Tuning an antibody Fv against Q10081

A polar protein surface is an awkward thing to bind. Water already satisfies its charges and hydrogen bonds, so a binder must replace each interaction it displaces. That is the problem on our target, the protein with UniProt accession Q10081, where the site is rich in glutamate, lysine, glutamine and serine.

The target sequence: MSNLEFVYKYFNSLDVKELYDIYLLRTNVFVVEQKCAYPEVDEIDLKCGHLMLRNANGKLVAYARLIPEQQQTVRIGRVVVDPDERKNGYGRKLMLQALETSKQEFSSSKTFVLSSQEYAQPLYRSVGFKKCSDAYLEDGIPHVEMRLEL

The starting Fv: VH: EVQLLESGGGLVQPGGSLRLSCAASGFTFSSYAMSWVRQAPGKGLEWVSSISGSGGETYYADSVKGRFTISRDNSKNTLYLQMNSLRAEDTAVYYCARGEDTGYTYYHMDVWGQGTTVTVSS VL: QAVLTQPASLSASPGASASLTCTLRSGINVGTYRIYWYQQKPGSPPQYLLRYKSDSDKQQGSGVPSRFSGSKDASANAGILLISGLQSEDEADYYCMIWYSSAWVFGGGTKLTVL

The predicted pose of the binder on its target:
Amino acid sequence: MSNLEFVYKYFNSLDVKELYDIYLLRTNVFVVEQKCAYPEVDEIDLKCGHLMLRNANGKLVAYARLIPEQQQTVRIGRVVVDPDERKNGYGRKLMLQALETSKQEFSSSKTFVLSSQEYAQPLYRSVGFKKCSDAYLEDGIPHVEMRLEL
Amino acid sequence: EVQLLESGGGLVQPGGSLRLSCAASGFTFSSYAMSWVRQAPGKGLEWVSSISGSGGETYYADSVKGRFTISRDNSKNTLYLQMNSLRAEDTAVYYCARGEDTGYTYYHMDVWGQGTTVTVSS
Amino acid sequence: QAVLTQPASLSASPGASASLTCTLRSGINVGTYRIYWYQQKPGSPPQYLLRYKSDSDKQQGSGVPSRFSGSKDASANAGILLISGLQSEDEADYYCMIWYSSAWVFGGGTKLTVL
């Protein structure tokens, strides 16, 4: 039996420990591990939903942010799984939950988008995303836009 | 003050057709999604169909897809359900219900009518 | 497997509390969903009671007494309707409902008897 718990909150409903956990996970992976020179904490965090996956011990093991955009579109960003928790299928579980949560929280949403590094494309294809752009560079790393339409 | 009044129920043979109406008053009809929910004798509630305030989005239960059509006339404050190819299992009280159409909430049913009875029997 | 499961009946005494459960199918996380609750008395249409997703995302229906409240039991994967201070007029059928897979889905209903 799974003891996993998904928690979704819009920014203003986060408590300080949740925000701490989110930024710890994001910075450890995107800044420290992947060495991406992006502004990791940005103003989008103030205006989006935050989806957390916690294990039975309360540890934040996966995270994504859900960004409502124009034209009935939701962008899924900052998709991350704790390095010590990889290969447990949490990436796929997170993505499936992100889609369902978006349908519940942003009614009328018809299109889901994300920017994917090459290594992550199989994960996103497994939940129904399809590549919809040529490759482009972000900090020297190839990315593609991927899209799922309802 | 909000009132929903269903009409058009009756006895019909299998394979027949029937059109239900729901007259709405006491609120701005076009600002609200609307639904049909049915209840077979002695049974629970079963959602049938919903329509957005503008009429641009419609939803149907699998059990009625292809046979039932929901529509609305916002100039007449009236909701409709066209029921074709009726079957014995469509026998029920049919309720009209109002729902709030917001950007973050799907159309639930906050105000209900009294219902109209449809009996499909040979 | 049904999407929503409710016990068929529940009995409680006047003045006591009743806790009505609405269990979601395995693989559907109760935390994601707004749980809507309806009351239906014999011979009458259903009436909206309340909805609950979280303490910061809930709504009481118009005219519904505060002794009706919603919550969730995450370990049981269930929504809960709590009725405190039971009165004889609370004897009714109670339905839960969610938006799931582009459809409204009702539970089978619980008949509450107040003895």

Numbering runs sequentially along each chain, with no antibody scheme. Every structure and binding effect here is computed, and none is measured.

Q: The starting design has no reliable pose, so its contacts are unknown. Is heavy-chain Thr102Tyr, in CDR-H3, predicted to weaken or strengthen binding?

A: Neither. The variant fares just as poorly and still finds no settled pose.

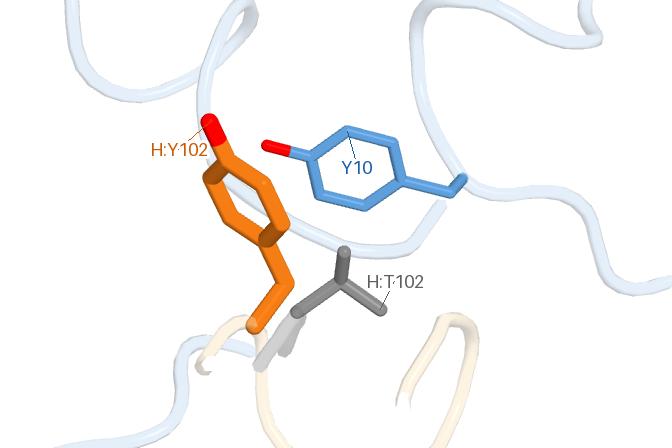
Heavy-chain Thr102Tyr near target Tyr10, with the old binder overlaid on the new pose, the old side chain gray, the new orange and the target blue. These views use one predicted model apiece and draw its polar contacts as dashes; the text goes by what most predictions agree on, which may be fewer bonds.

Q: Do heavy-chain Glu57Tyr in CDR-H2 and light-chain Asn29Tyr in CDR-L1 enhance predicted affinity over the start?

A: No, it is comparably poor. Tyrosines are common in antibody interfaces, but these two leave the pose unresolved.

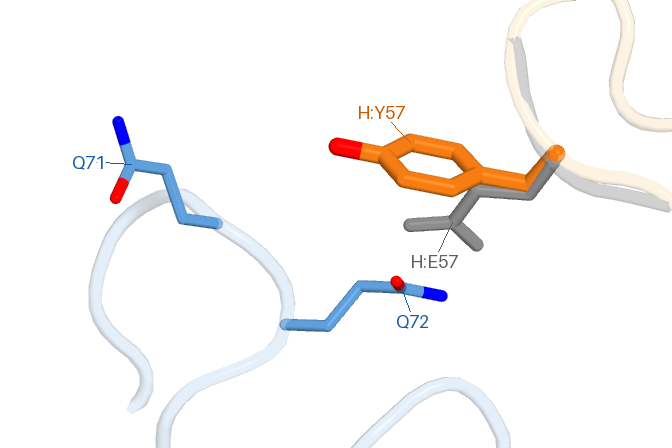
Heavy-chain Glu57Tyr near target Gln71 and Gln72, with the old binder overlaid on the new pose.

Q: Can heavy-chain Gly99Thr and Glu100Ile, in CDR-H3, be regarded as beneficial?

A: Yes, the predicted gain is large, and both carry forward. A pose emerges, yet neither new residue steadily touches the target. Replacing flexible glycine and removing a charge may help organize the loop, though the two effects cannot be separated.

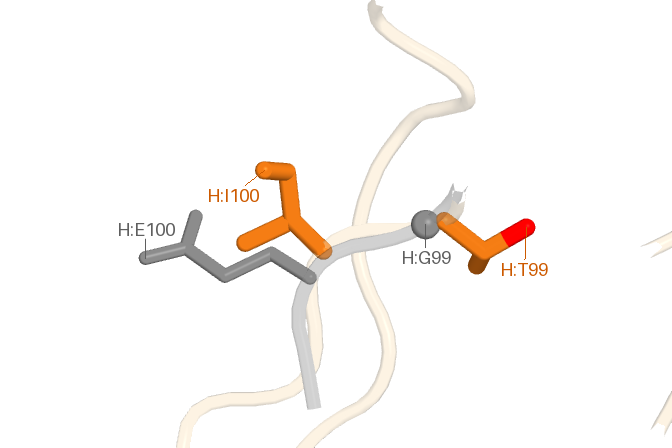
Heavy-chain Gly99Thr and Glu100Ile, with the old binder overlaid on the new pose and no target residue close enough to draw.

Q: In CDR-H3, heavy-chain Thr105 rests against target Glu105 and hydrogen-bonds to its backbone, while heavy-chain Tyr106 lies against target Ser107 and bonds to it through its own backbone. Are Thr105Lys and Tyr106Thr favourable changes?

A: No, they are predicted to be strongly unfavourable. The pose becomes uncertain, perhaps because a long cation and a small branched residue cannot reproduce the original fit.

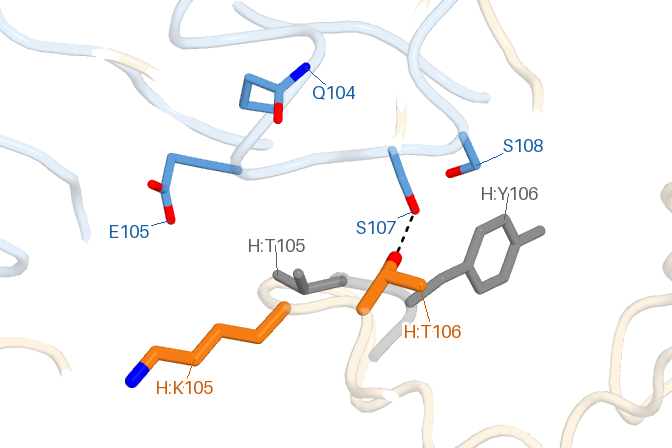
Heavy-chain Thr105Lys and Tyr106Thr with target Gln104, Glu105, Ser107 and Ser108.

Q: Heavy-chain Glu57 touches target Gln72 and forms a salt bridge with target Lys110. Does the Glu57Leu variant gain or lose affinity?

A: Neither; predicted affinity is about unchanged, so glutamate stays. Leucine contacts target Gln72, Ser108 and Lys110, and the backbones of heavy-chain Gly103 and Tyr104 gain hydrogen bonds to target Ser108. These may offset the lost salt bridge.

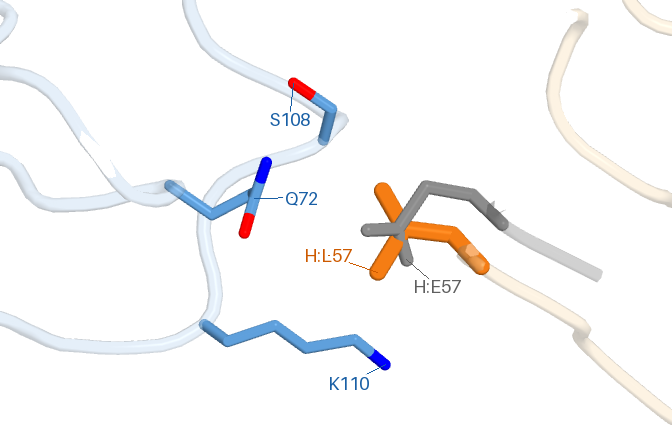
Heavy-chain Glu57Leu with target Gln72, Ser108 and Lys110.

Q: Heavy-chain Thr102 makes no lasting target contact in the best design so far. Does Thr102Tyr weaken or strengthen binding in this background?

A: It greatly weakens predicted binding. Tyrosine makes no lasting contact either, so the contacts do not explain the loss.

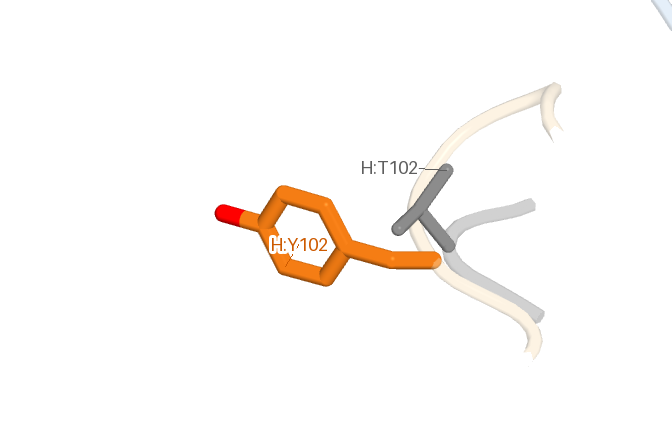
Heavy-chain Thr102Tyr, with no target residue close enough to draw.

Q: In CDR-H2, heavy-chain Ser54 and Gly56 have no regular target partner, while Glu57 meets target Gln72 and Lys110. Do Ser54Tyr, Gly56Asp and Glu57Asn enhance affinity?

A: No, modelled affinity is comparable, and the edits are dropped. Heavy-chain Asn57 hydrogen-bonds to target Gln72, Asp56 grazes it, and Tyr54 finds no steady partner. Again the salt bridge looks replaceable.

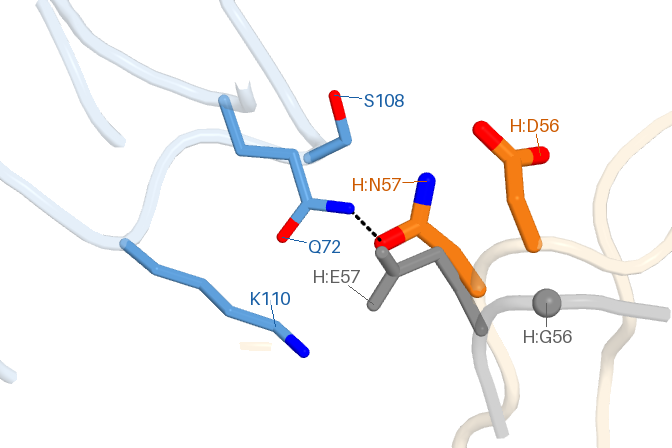
Heavy-chain Glu57Asn and Gly56Asp with target Gln72, Ser108 and Lys110.

Q: Light-chain Ser56 in CDR-L2 brushes target Lys9, and light-chain Ser101 in CDR-L3 has no persistent contact. Can Ser56Glu and Ser101Asp be regarded as beneficial?

A: Yes, predicted binding improves, and both carry forward. Neither acid holds a target contact. Longer-range attraction to the target's lysines is possible, but the contacts offer no explanation.

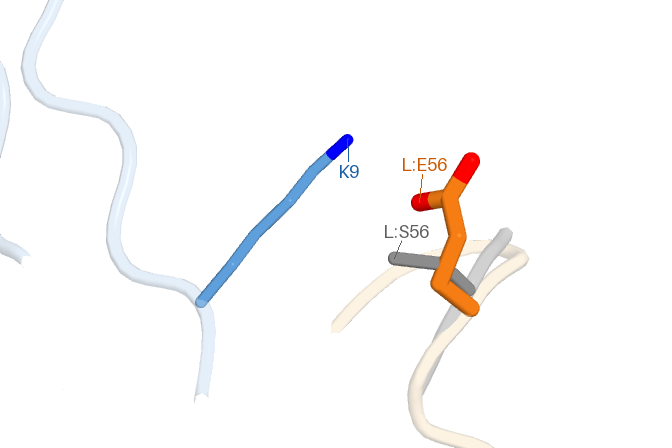
Light-chain Ser56Glu with target Lys9.

Q: Heavy-chain Glu57 now hydrogen-bonds to target Gln72 as well as pairing with target Lys110. Light-chain Ser102, in CDR-L3, has no stable partner. Are heavy-chain Glu57Ser and light-chain Ser102Tyr favourable?

A: They are about neutral in the prediction and are not kept. Heavy-chain Ser57 retains the hydrogen bond. The tyrosine lies against target Lys103, Ser109, Lys110 and Leu150 and bonds to the Ser109 backbone, while light-chain Tyr33 shifts its packing from target Glu100 to Gln104. Gains and losses may cancel.

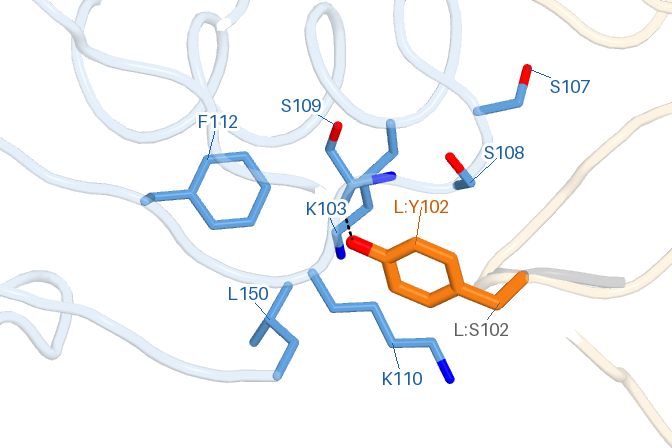
Light-chain Ser102Tyr with target residues including Lys103, Ser109, Lys110 and Leu150.

Q: Heavy-chain Ser50 in CDR-H2, like light-chain Ser102, lacks steady contact, while heavy-chain Glu57 holds target Gln72 and Lys110. Does a variant with heavy-chain Ser50His and Glu57Ser plus light-chain Ser102Phe gain or lose affinity?

A: It loses predicted affinity. Heavy-chain Ser57 and light-chain Tyr33 behave as in the previous variant. Phenylalanine covers much the same patch as tyrosine but has no hydroxyl to bond with target Ser109. That may matter, as may the histidine, although it has no steady target contact.

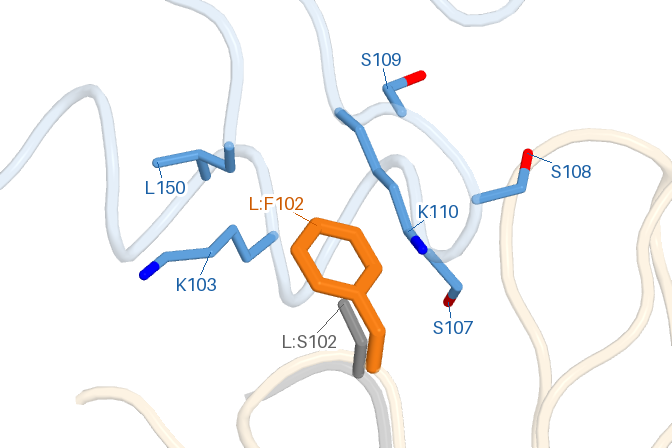
Light-chain Ser102Phe with target residues including Lys103, Ser107, Ser109, Lys110 and Leu150.

Q: Heavy-chain Thr105 bonds to the backbone of target Glu105. In CDR-L1, light-chain Arg34 forms a salt bridge with that glutamate, and light-chain Tyr33 touches and hydrogen-bonds to target Glu100. Do Thr105Leu, Tyr33Lys and Arg34Ser weaken or strengthen binding?

A: They sharply weaken predicted binding, leaving no dependable pose. Replacing three polar partners of the target's glutamates probably costs too much, though no single edit can be blamed.

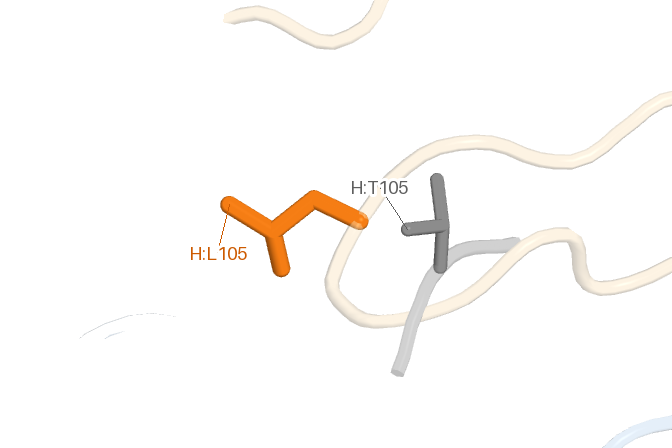
Heavy-chain Thr105Leu, with the old binder overlaid on the new pose and no target residue close enough to draw.

Q: Heavy-chain Ser50His and Thr99Gly join light-chain Glu56Ser and Ser102Phe, all at positions without lasting target contact. Is affinity enhanced?

A: No, computed affinity is greatly diminished and the pose is unresolved. The return of glycine may loosen CDR-H3, but three other edits cloud that inference.

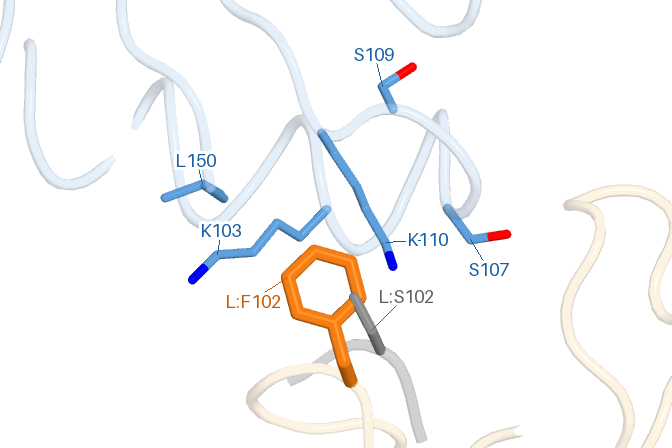
Light-chain Ser102Phe with target Lys103, Ser107, Ser109, Lys110 and Leu150.

Q: Heavy-chain Ser50Leu joins light-chain Glu56Ser and Ser102Tyr, again replacing residues without lasting contact. Can this set be regarded as beneficial?

A: Yes, predicted binding improves, and all three carry forward. Light-chain Tyr102 rests on target Lys103, Ser109 and Lys110 and bonds to the Ser109 backbone. Light-chain Ser56 brushes target Lys9, and heavy-chain Leu50 has no steady partner on the target. The tyrosine may pay off with heavy-chain Glu57 retained, or leucine may help indirectly.

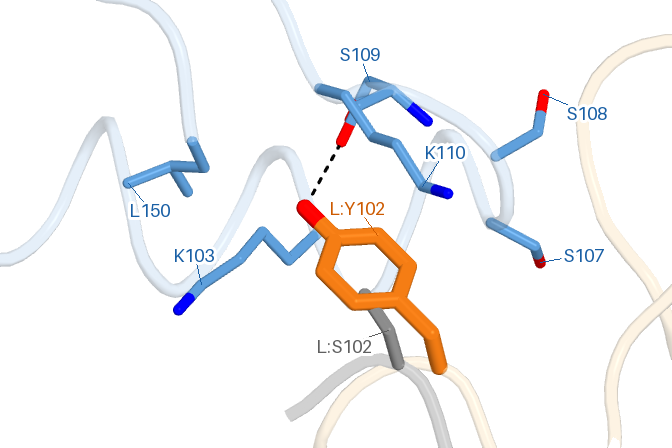
Light-chain Ser102Tyr with target residues including Lys103, Ser109 and Lys110.

Q: Light-chain Thr32, in CDR-L1, hydrogen-bonds to target Gln97 and leans on target Glu100. Does the Thr32Ser variant gain or lose affinity?

A: It loses predicted affinity. Serine keeps the hydrogen bond but loses the packing, suggesting that threonine's methyl group matters. Heavy-chain Glu57 also trades its contacts with target Gln72 for a hydrogen bond to target Ser108.

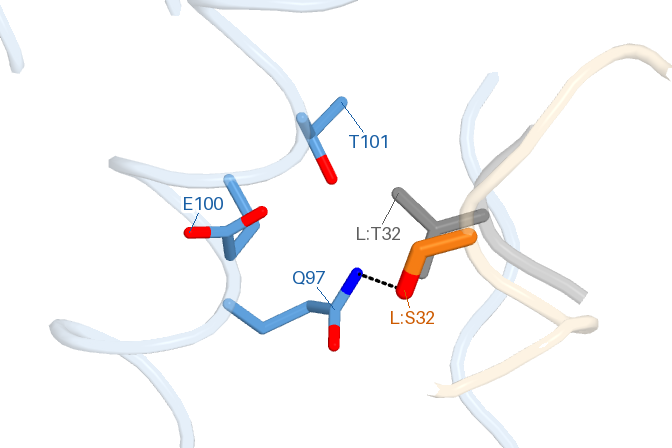
Light-chain Thr32Ser with target Gln97, Glu100 and Thr101.

The best design overall carries heavy-chain Ser50Leu, Gly99Thr and Glu100Ile with light-chain Ser101Asp and Ser102Tyr. Its interface is confidently modelled, and it is predicted to bind far better than the start.

Its sequence: VH: EVQLLESGGGLVQPGGSLRLSCAASGFTFSSYAMSWVRQAPGKGLEWVSLISGSGGETYYADSVKGRFTISRDNSKNTLYLQMNSLRAEDTAVYYCARTIDTGYTYYHMDVWGQGTTVTVSS VL: QAVLTQPASLSASPGASASLTCTLRSGINVGTYRIYWYQQKPGSPPQYLLRYKSDSDKQQGSGVPSRFSGSKDASANAGILLISGLQSEDEADYYCMIWYDYAWVFGGGTKLTVL

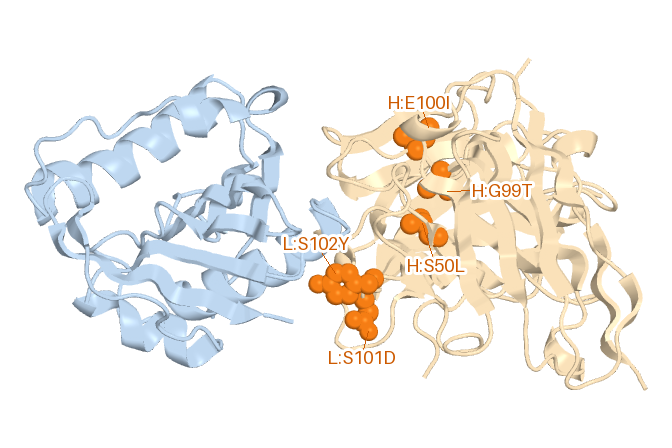
The final complex, with the target pale blue, the binder pale orange and side chains that differ from the start as orange spheres.

The predictions favor a binder that hydrogen-bonds along target Gln104 to Ser109, often through backbone atoms, with aromatic rings packed alongside. Heavy-chain Tyr104 and Tyr106 and light-chain Trp99 converge on target Ser107, and heavy-chain Tyr59 covers target Ser108. Heavy-chain Thr105 and light-chain Tyr102 offer hydroxyls to the target backbone. On the target's helix, light-chain Thr32 and Tyr33 bond to Gln97 and Glu100, while the positive light-chain Arg34 and Lys53 pair with Glu105, despite the nearby like charge of light-chain Asp57.

Behind these contacts, the predictions favor keeping heavy-chain Thr99 and Ile100 together, while heavy-chain position 57 tolerates several side chains. They disfavor tyrosine at heavy-chain 102, serine at light-chain 32, and combined edits that strip the polar and aromatic contacts from CDR-H3 or CDR-L1. Variants pairing heavy-chain His50 with light-chain Phe102 also fare worse, so leucine and tyrosine are the better-supported pair there.